An antibody Fv against a DUF995 domain-containing protein

This site asks a binder to deal with charge and grease side by side: acidic residues, which are costly to take out of water, lie among aromatic rings, on a surface built from strands and loops. The target is a DUF995 domain-containing protein from Rhodobacterales, possibly just one domain of it. All structures and verdicts on binding here come from predicted interfaces, and none has been checked by experiment.

Target sequence: MRPILLAAALAAATPALAAEPMSGSEFDAYTQGRTLYYNNHGTAYGVEEYLPGNRVRWSFLDGQCKEGYWYESEQFICFVYEDQPGAPQCWTFWNEPGGMRALFEDDPSATELYEVTDAEEPMLCLGPDVGV

Starting Fv: VH: EVKLEESGGGLVQPGGSMKLSCAASGFTFSKYPMNWVRQSPEKGLEWVAEILKKRELEAIYYAESVKERFTILRDDSKSSVYLQMNSLRAEDTGIYYCSRVKYLLDRGLISIMDVWGAGTTVTVSS VL: DIQMTQSPTSLSASVGETVTITCRTSENINSYLTWYQQKQGKSPQVLVYNADNLEDGVPSRFSGSGSGTQYSLKINSLQPEDFGTYYCQHNLKFPLTFGGGTKLEIK

The predicted pose of the binder on its target:
């Protein structure tokens, strides 16, 4: 009577290694020339237009826009906007199957954003606060 | 317990030099920007300098009144921030606090000084 | 530099009264304003951030308001532990600046 040997199918369901954060070059390649919409906990949060030379234009979808730029600092992508020129916002970005995921300050309890493909509202820049 | 402890204050003559130290404990020091703020009876609280966390461009900012005389430094391996003060003047007299900066995101970046040390006194007098 | 003008410079009030402290700025700071409380012989502590958000553990009798160039801190039903000095501070851009302070005395 021969023992039955089960071949283990390697279905690697290991969550252990989170994808590495996007580098600045990966982030640039993904974002350049695009306008990307972000949700927080399933609710529309804002939209970012990515311009040449690491420039950006952000809106909280309220008809107001602010301009800024981004740079890489270690594993973070940091943004500086015109309304707070000395205050960089630093995020970790991951390129995931559904789009980018971003975590503020690499803190799981802080703001977390998800890229979405079905934007509810267009990016509008109205009034005197429209950037250059 | 999150704690900041300043040291190195004392009496110094005008034109002299002094180095303040701030030792941090109870948190991951490298994740936080750090400040020096001073206080005098005449001016109240006066921001002196900020050094950002390592993963940023390590930008350093100074008040105009201390620029080119003071140098803020951090050593993440020692969980410490320092203030090297040169060419001291009578108006530099005061209590010097180090403080931790906490970033919050609420429709914009909010920067608050959420933890302060007890302060160290600097007296610039002949 | 953004100038921060607090008023009054000092204030006496009785326990149970409501007091208001104001902070005027030399330019629009977009509600990037923090209120600090400093009790005698202690270091400052955050009360209110972003003009109207209470820091955790701050009693609800404190409230912040304002926008643009004018901001206020209100203390309802003043308690003995509320006396000390109050400072406003902006974090719009460097250099950071504080108001001159308001000394609140209980009488």

Numbering runs sequentially along each chain, without an antibody scheme. The starting design, our first running best, meets the target mainly through CDR-H2 and CDR-H3.

Round 1 is heavy-chain R55E + R107M. R55 forms a salt bridge with target E105, makes a backbone hydrogen bond with S73 and lies against E74 and F76, while R107 pairs with target D62 and rests on F60. The change is predicted to impair binding. The model cannot place the variant reliably, so there are no new contacts to read, but reversing one positive charge and removing another probably suits these acidic partners poorly.

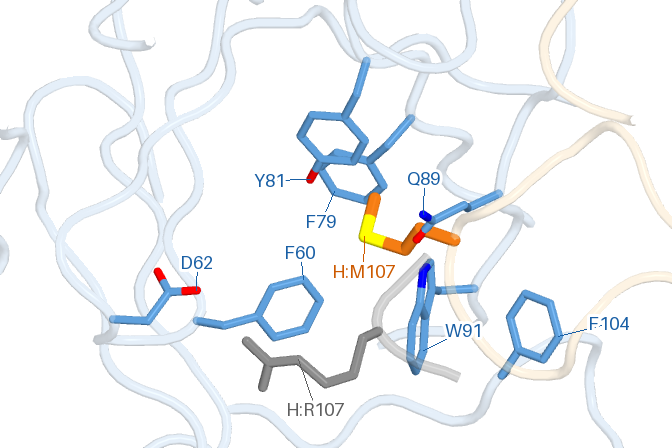
Heavy-chain R107M, laid onto the earlier pose near target F60, D62 and W91, with the old side chain gray, the new one orange and target residues blue. In every panel, a dashed line is a polar contact in that particular model; the description keeps to bonds found in a majority of the models.

Round 2 combines heavy-chain K54L + light-chain Y32Q. K54 only grazes target S73 and E74, whereas Y32 hydrogen-bonds to target D83 and leans on Q84. The variant underperforms in silico, and its position on the target is uncertain. Losing a positive charge near E74, or the tyrosine's ring and reach, could be responsible.

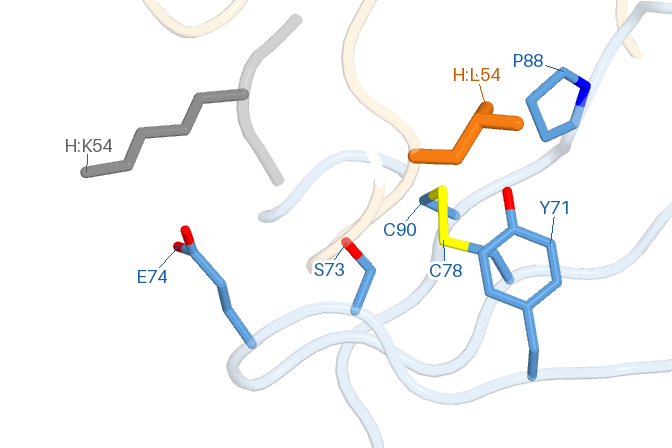
Heavy-chain K54L, laid onto the earlier pose near target Y71, S73 and E74.

Round 3 tries heavy-chain L105F + R107D. L105 nestles among target Q89, W91, F104 and T111, and R107 is the partner of target D62. By the model, this design is less likely to bind. No dependable pose emerges, though an aspartate would presumably repel D62, and the rigid ring may not fit where leucine did.

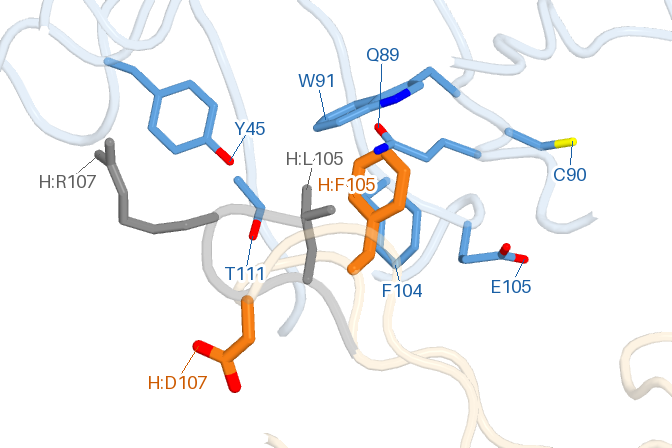
Heavy-chain L105F + R107D, laid onto the earlier pose near target Q89, W91, F104 and T111.

Round 4 moves to the rim with light-chain N30R + F94Y. N30 brushes target D83, and F94 brushes target G86. The result is expected to be a weaker binder, again without a settled pose. Such light contacts do not explain the loss, but offering an arginine near an acid is evidently no guarantee.

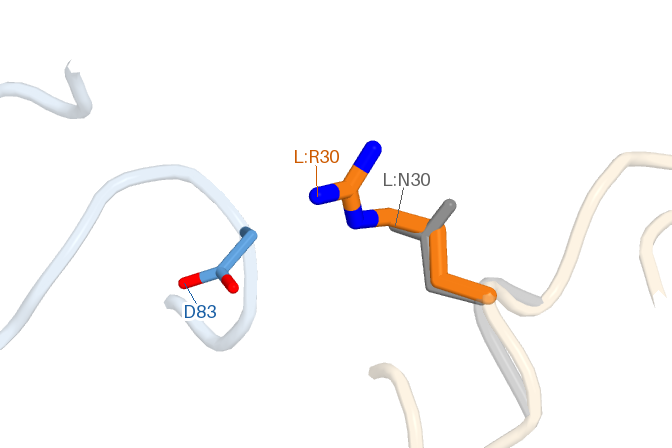
Light-chain N30R, laid onto the earlier pose beside target D83.

Round 5 is heavy-chain L105M + L109G. Both leucines touch target Q89 and F104; L105 also reaches W91 and T111, while L109 covers A87 and makes a backbone hydrogen bond with Q84. The pair is predicted to destabilize the complex, and the binding mode is unresolved. Glycine probably gives up hydrophobic burial and loosens the loop, and methionine's share cannot be separated out.

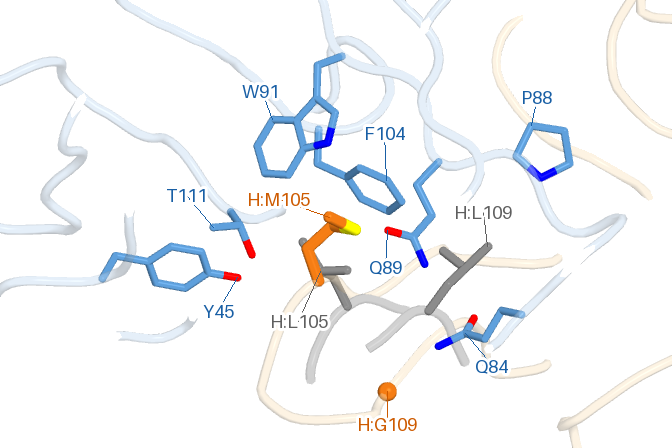
Heavy-chain L105M + L109G, with target Q84, Q89, W91 and F104.

Round 6 brings heavy-chain K53R + Y103R. K53 has a salt bridge with target E105, and Y103 lies against target F104. This variant outperforms the start in silico by a wide margin and becomes the running best, carrying both mutations forward. R53 keeps the salt bridge, and R103 sits lightly against F104 and E105. Nearby, heavy-chain K54 gains a backbone hydrogen bond with target S73 and contact with E74, and heavy-chain R55 reaches target C90. More positive charge around E105 and a better seated CDR-H2 plausibly account for the gain, though neither mutation can claim it alone.

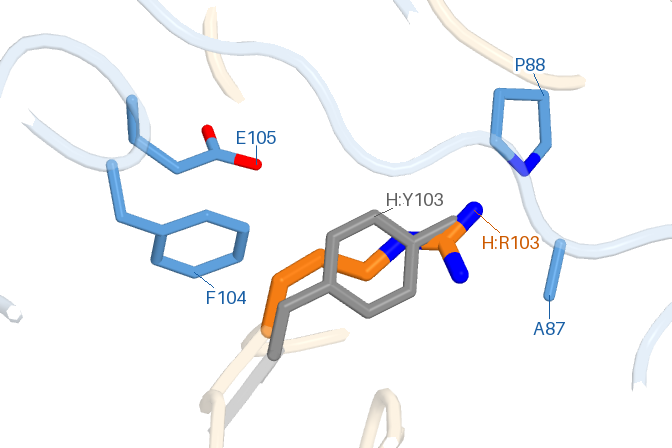
Heavy-chain Y103R, with target A87, P88, F104 and E105.

Round 7 tests heavy-chain R107I + light-chain L92V. R107 still engages target F60 and D62, and L92 skims target D83 and Q84. Binding is predicted to be impaired. I107 only grazes target Y45 and F60, V92 stays peripheral, and heavy-chain L109 loses its hydrogen bond with Q84. A new salt bridge from heavy-chain K54 to target E74 apparently cannot make up for the slacker CDR-H3 and the missing pairing with D62.

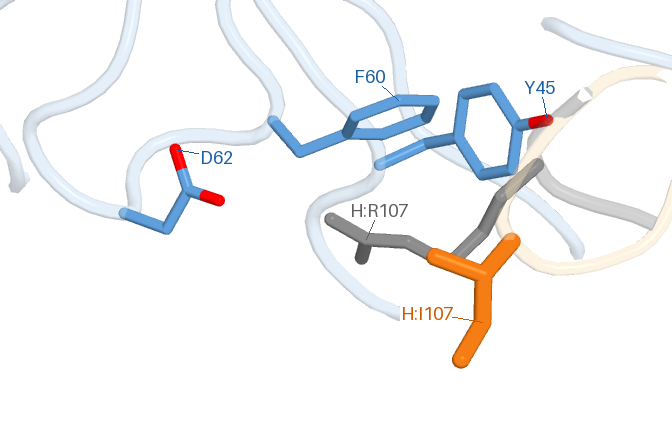
Heavy-chain R107I, with target Y45, F60 and D62.

Round 8 is heavy-chain R55G + L104F. In the running best, R55 bridges target E105 and D106, lies across F76 and C90 and bonds to S73, while L104 hardly meets target F104. The model makes this variant far less likely to bind. G55 retains only the backbone bond with S73, the new phenylalanine is as marginal as the leucine, and heavy-chain K54 and E56 lose their hold too. Heavy-chain R53 and R103 pick up some contact, but probably cannot replace an arginine that supplied both charge and a long packing surface.

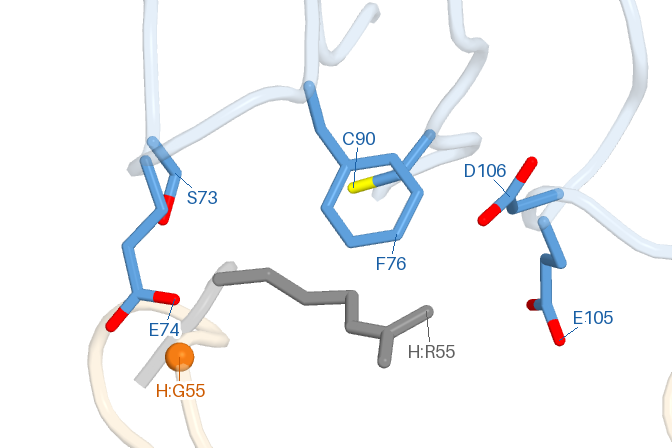
Heavy-chain R55G, with target S73, F76, C90, E105 and D106.

Round 9 pairs heavy-chain L105S + G108F. L105 sits against target W91, F104 and T111, and G108 passes close to target Q84 and Q89. The mutations are predicted to destabilize the complex severely. S105 touches target F104 and A110 but leaves W91 and T111, and F108 finds target F60. The heavy-chain links from R107 to D62, R55 to D106 and L109 to Q84 all disappear. Serine is likely too small and polar for this patch, and a ring in place of glycine may distort the loop.

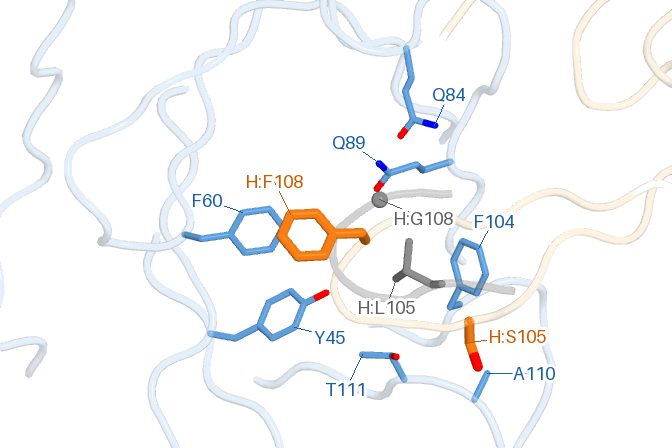
Heavy-chain L105S + G108F, with target F60, Q89, F104, A110 and T111.

Round 10 tries heavy-chain L57D + R103L. L57 rests on target Y71, and R103 lies at the edge of target F104 and E105. A much weaker binder is expected. D57 finds no lasting partner, L103 remains marginal, heavy-chain K54 lets go of target S73 and E74, and R55 loses D106. Both mutations make the binder more negative against an acidic surface, and one also sacrifices a hydrophobic contact, so either could contribute.

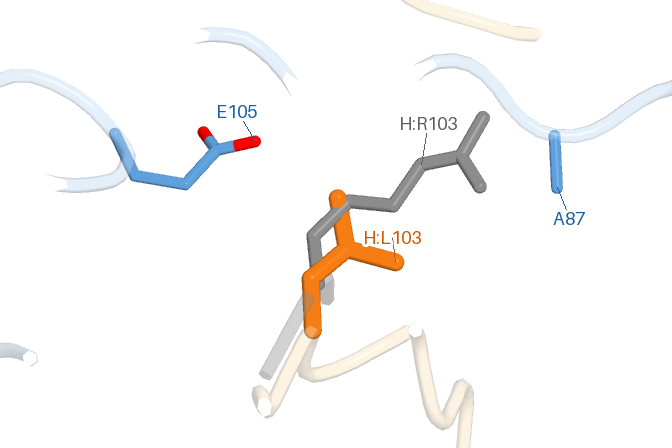
Heavy-chain R103L, with target A87 and E105.

Round 11 is heavy-chain L104Y + L109F. L104 has only a glancing contact with target F104, whereas L109 lies over target A87, Q89 and F104 and bonds to Q84. The design underperforms the running best in silico. Y104 adds nothing, and F109 keeps the packing but loses the hydrogen bond. Heavy-chain K54 gains a salt bridge with target E74, while R107 loses its own with D62. The extra bulk may push CDR-H3 away from its polar partners.

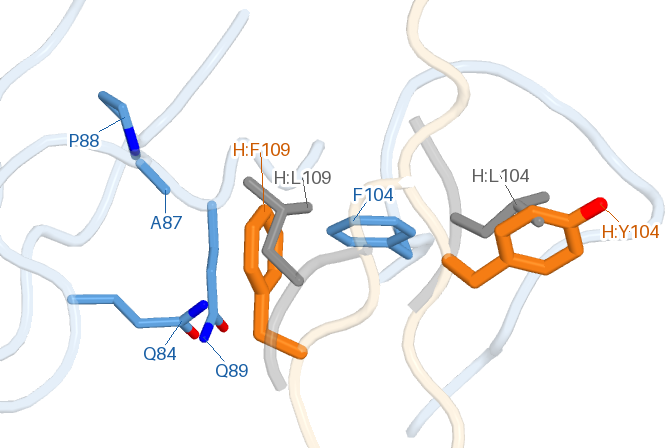
Heavy-chain L109F + L104Y, with target Q84, A87, Q89 and F104.

Round 12 makes heavy-chain R107P + L109V. R107 holds target F60 and D62, and L109 holds target Q84, A87, Q89 and F104. Together they are predicted to impair binding. The pose shifts: P107 takes over target Q89, W91 and F104, heavy-chain L105 loses its seat, and V109 no longer makes steady contact. Proline probably reshapes the loop, and fresh contacts from heavy-chain K54, E56 and Y61 do not seem to compensate.

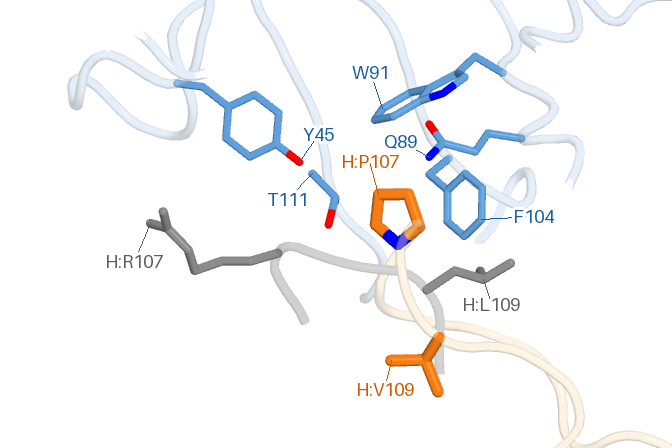
Heavy-chain R107P + L109V, with the old binder laid onto the new pose, near target Q89, W91 and F104.

Round 13 introduces heavy-chain D106G + S111R. Neither original residue has a persistent contact with the target. The pair is predicted to stabilize the complex, and both mutations pass into the new running best. G106 just reaches target Y45, and R111 just reaches target A87. Heavy-chain R107 gains a backbone hydrogen bond with target K66, although L109 slips off Q89. With so little direct contact, the benefit may come from a more positive loop, or from glycine letting the backbone settle.

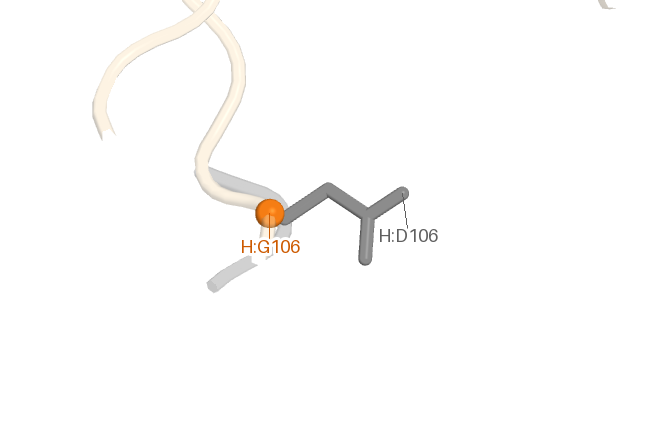
Heavy-chain D106G, with no target residue close enough to be drawn.

Round 14 is heavy-chain R107F + light-chain N91D. R107 now engages target F60, D62 and K66, and N91 lightly touches target Q84. This variant is expected to be a far weaker binder. F107 preserves the contact with F60 and the backbone bond with K66 but cannot pair with D62, and D91 still only grazes Q84. The lost salt bridge is a likely cause, possibly compounded by the added negative charge.

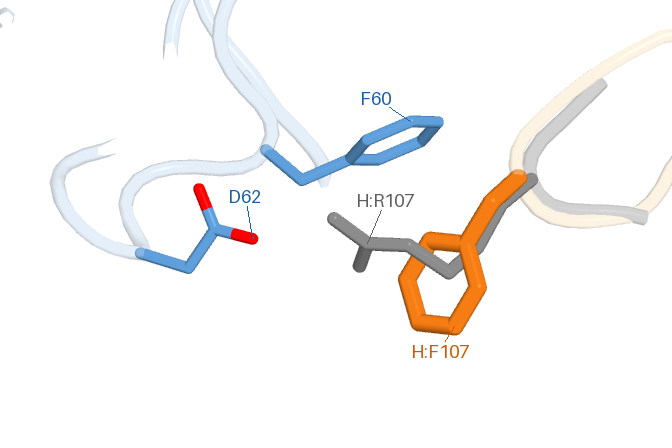
Heavy-chain R107F, with target F60 and D62.

The best design overall is that of round 13, carrying heavy-chain K53R + Y103R + D106G + S111R. It greatly outperforms the start in silico, and its interface is confidently modelled, with R103 now forming a salt bridge with target E105.

Final Fv: VH: EVKLEESGGGLVQPGGSMKLSCAASGFTFSKYPMNWVRQSPEKGLEWVAEILRKRELEAIYYAESVKERFTILRDDSKSSVYLQMNSLRAEDTGIYYCSRVKRLLGRGLIRIMDVWGAGTTVTVSS VL: DIQMTQSPTSLSASVGETVTITCRTSENINSYLTWYQQKQGKSPQVLVYNADNLEDGVPSRFSGSGSGTQYSLKINSLQPEDFGTYYCQHNLKFPLTFGGGTKLEIK

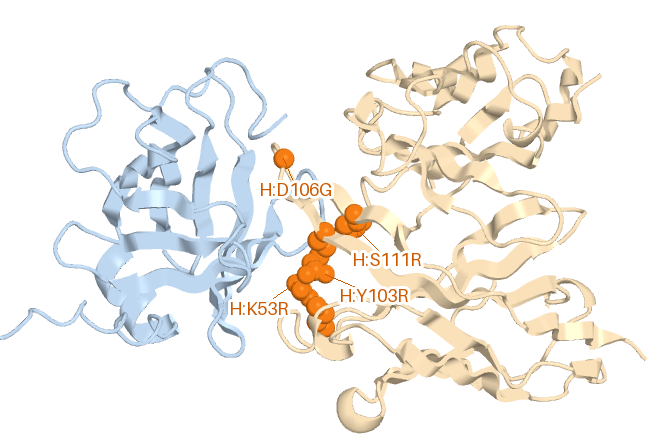
The whole final complex, with the target pale blue, the binder pale orange and side chains that differ from the start as orange spheres.

What the predictions favor against this target is well placed positive charge around a leucine-sized hydrophobic core. Heavy-chain R53, R55 and R103 converge on target E105, with R55 also serving D106, F76 and C90, and heavy-chain R107 combines a salt bridge to D62 with packing against F60. Every variant replacing R55 or R107 fares worse, though always alongside another mutation. Leucine is favored at heavy-chain 105, against target W91, F104 and T111, and at 109, against A87 and F104, where the backbone bond with Q84 is worth preserving. Heavy-chain K54 and L57 and light-chain Y32 support the edges, at target E74, Y71 and Q84 respectively. The predictions argue against new acidic residues facing the site, against shrinking or enlarging the two core leucines, and against bulky rings or proline at the tip of CDR-H3.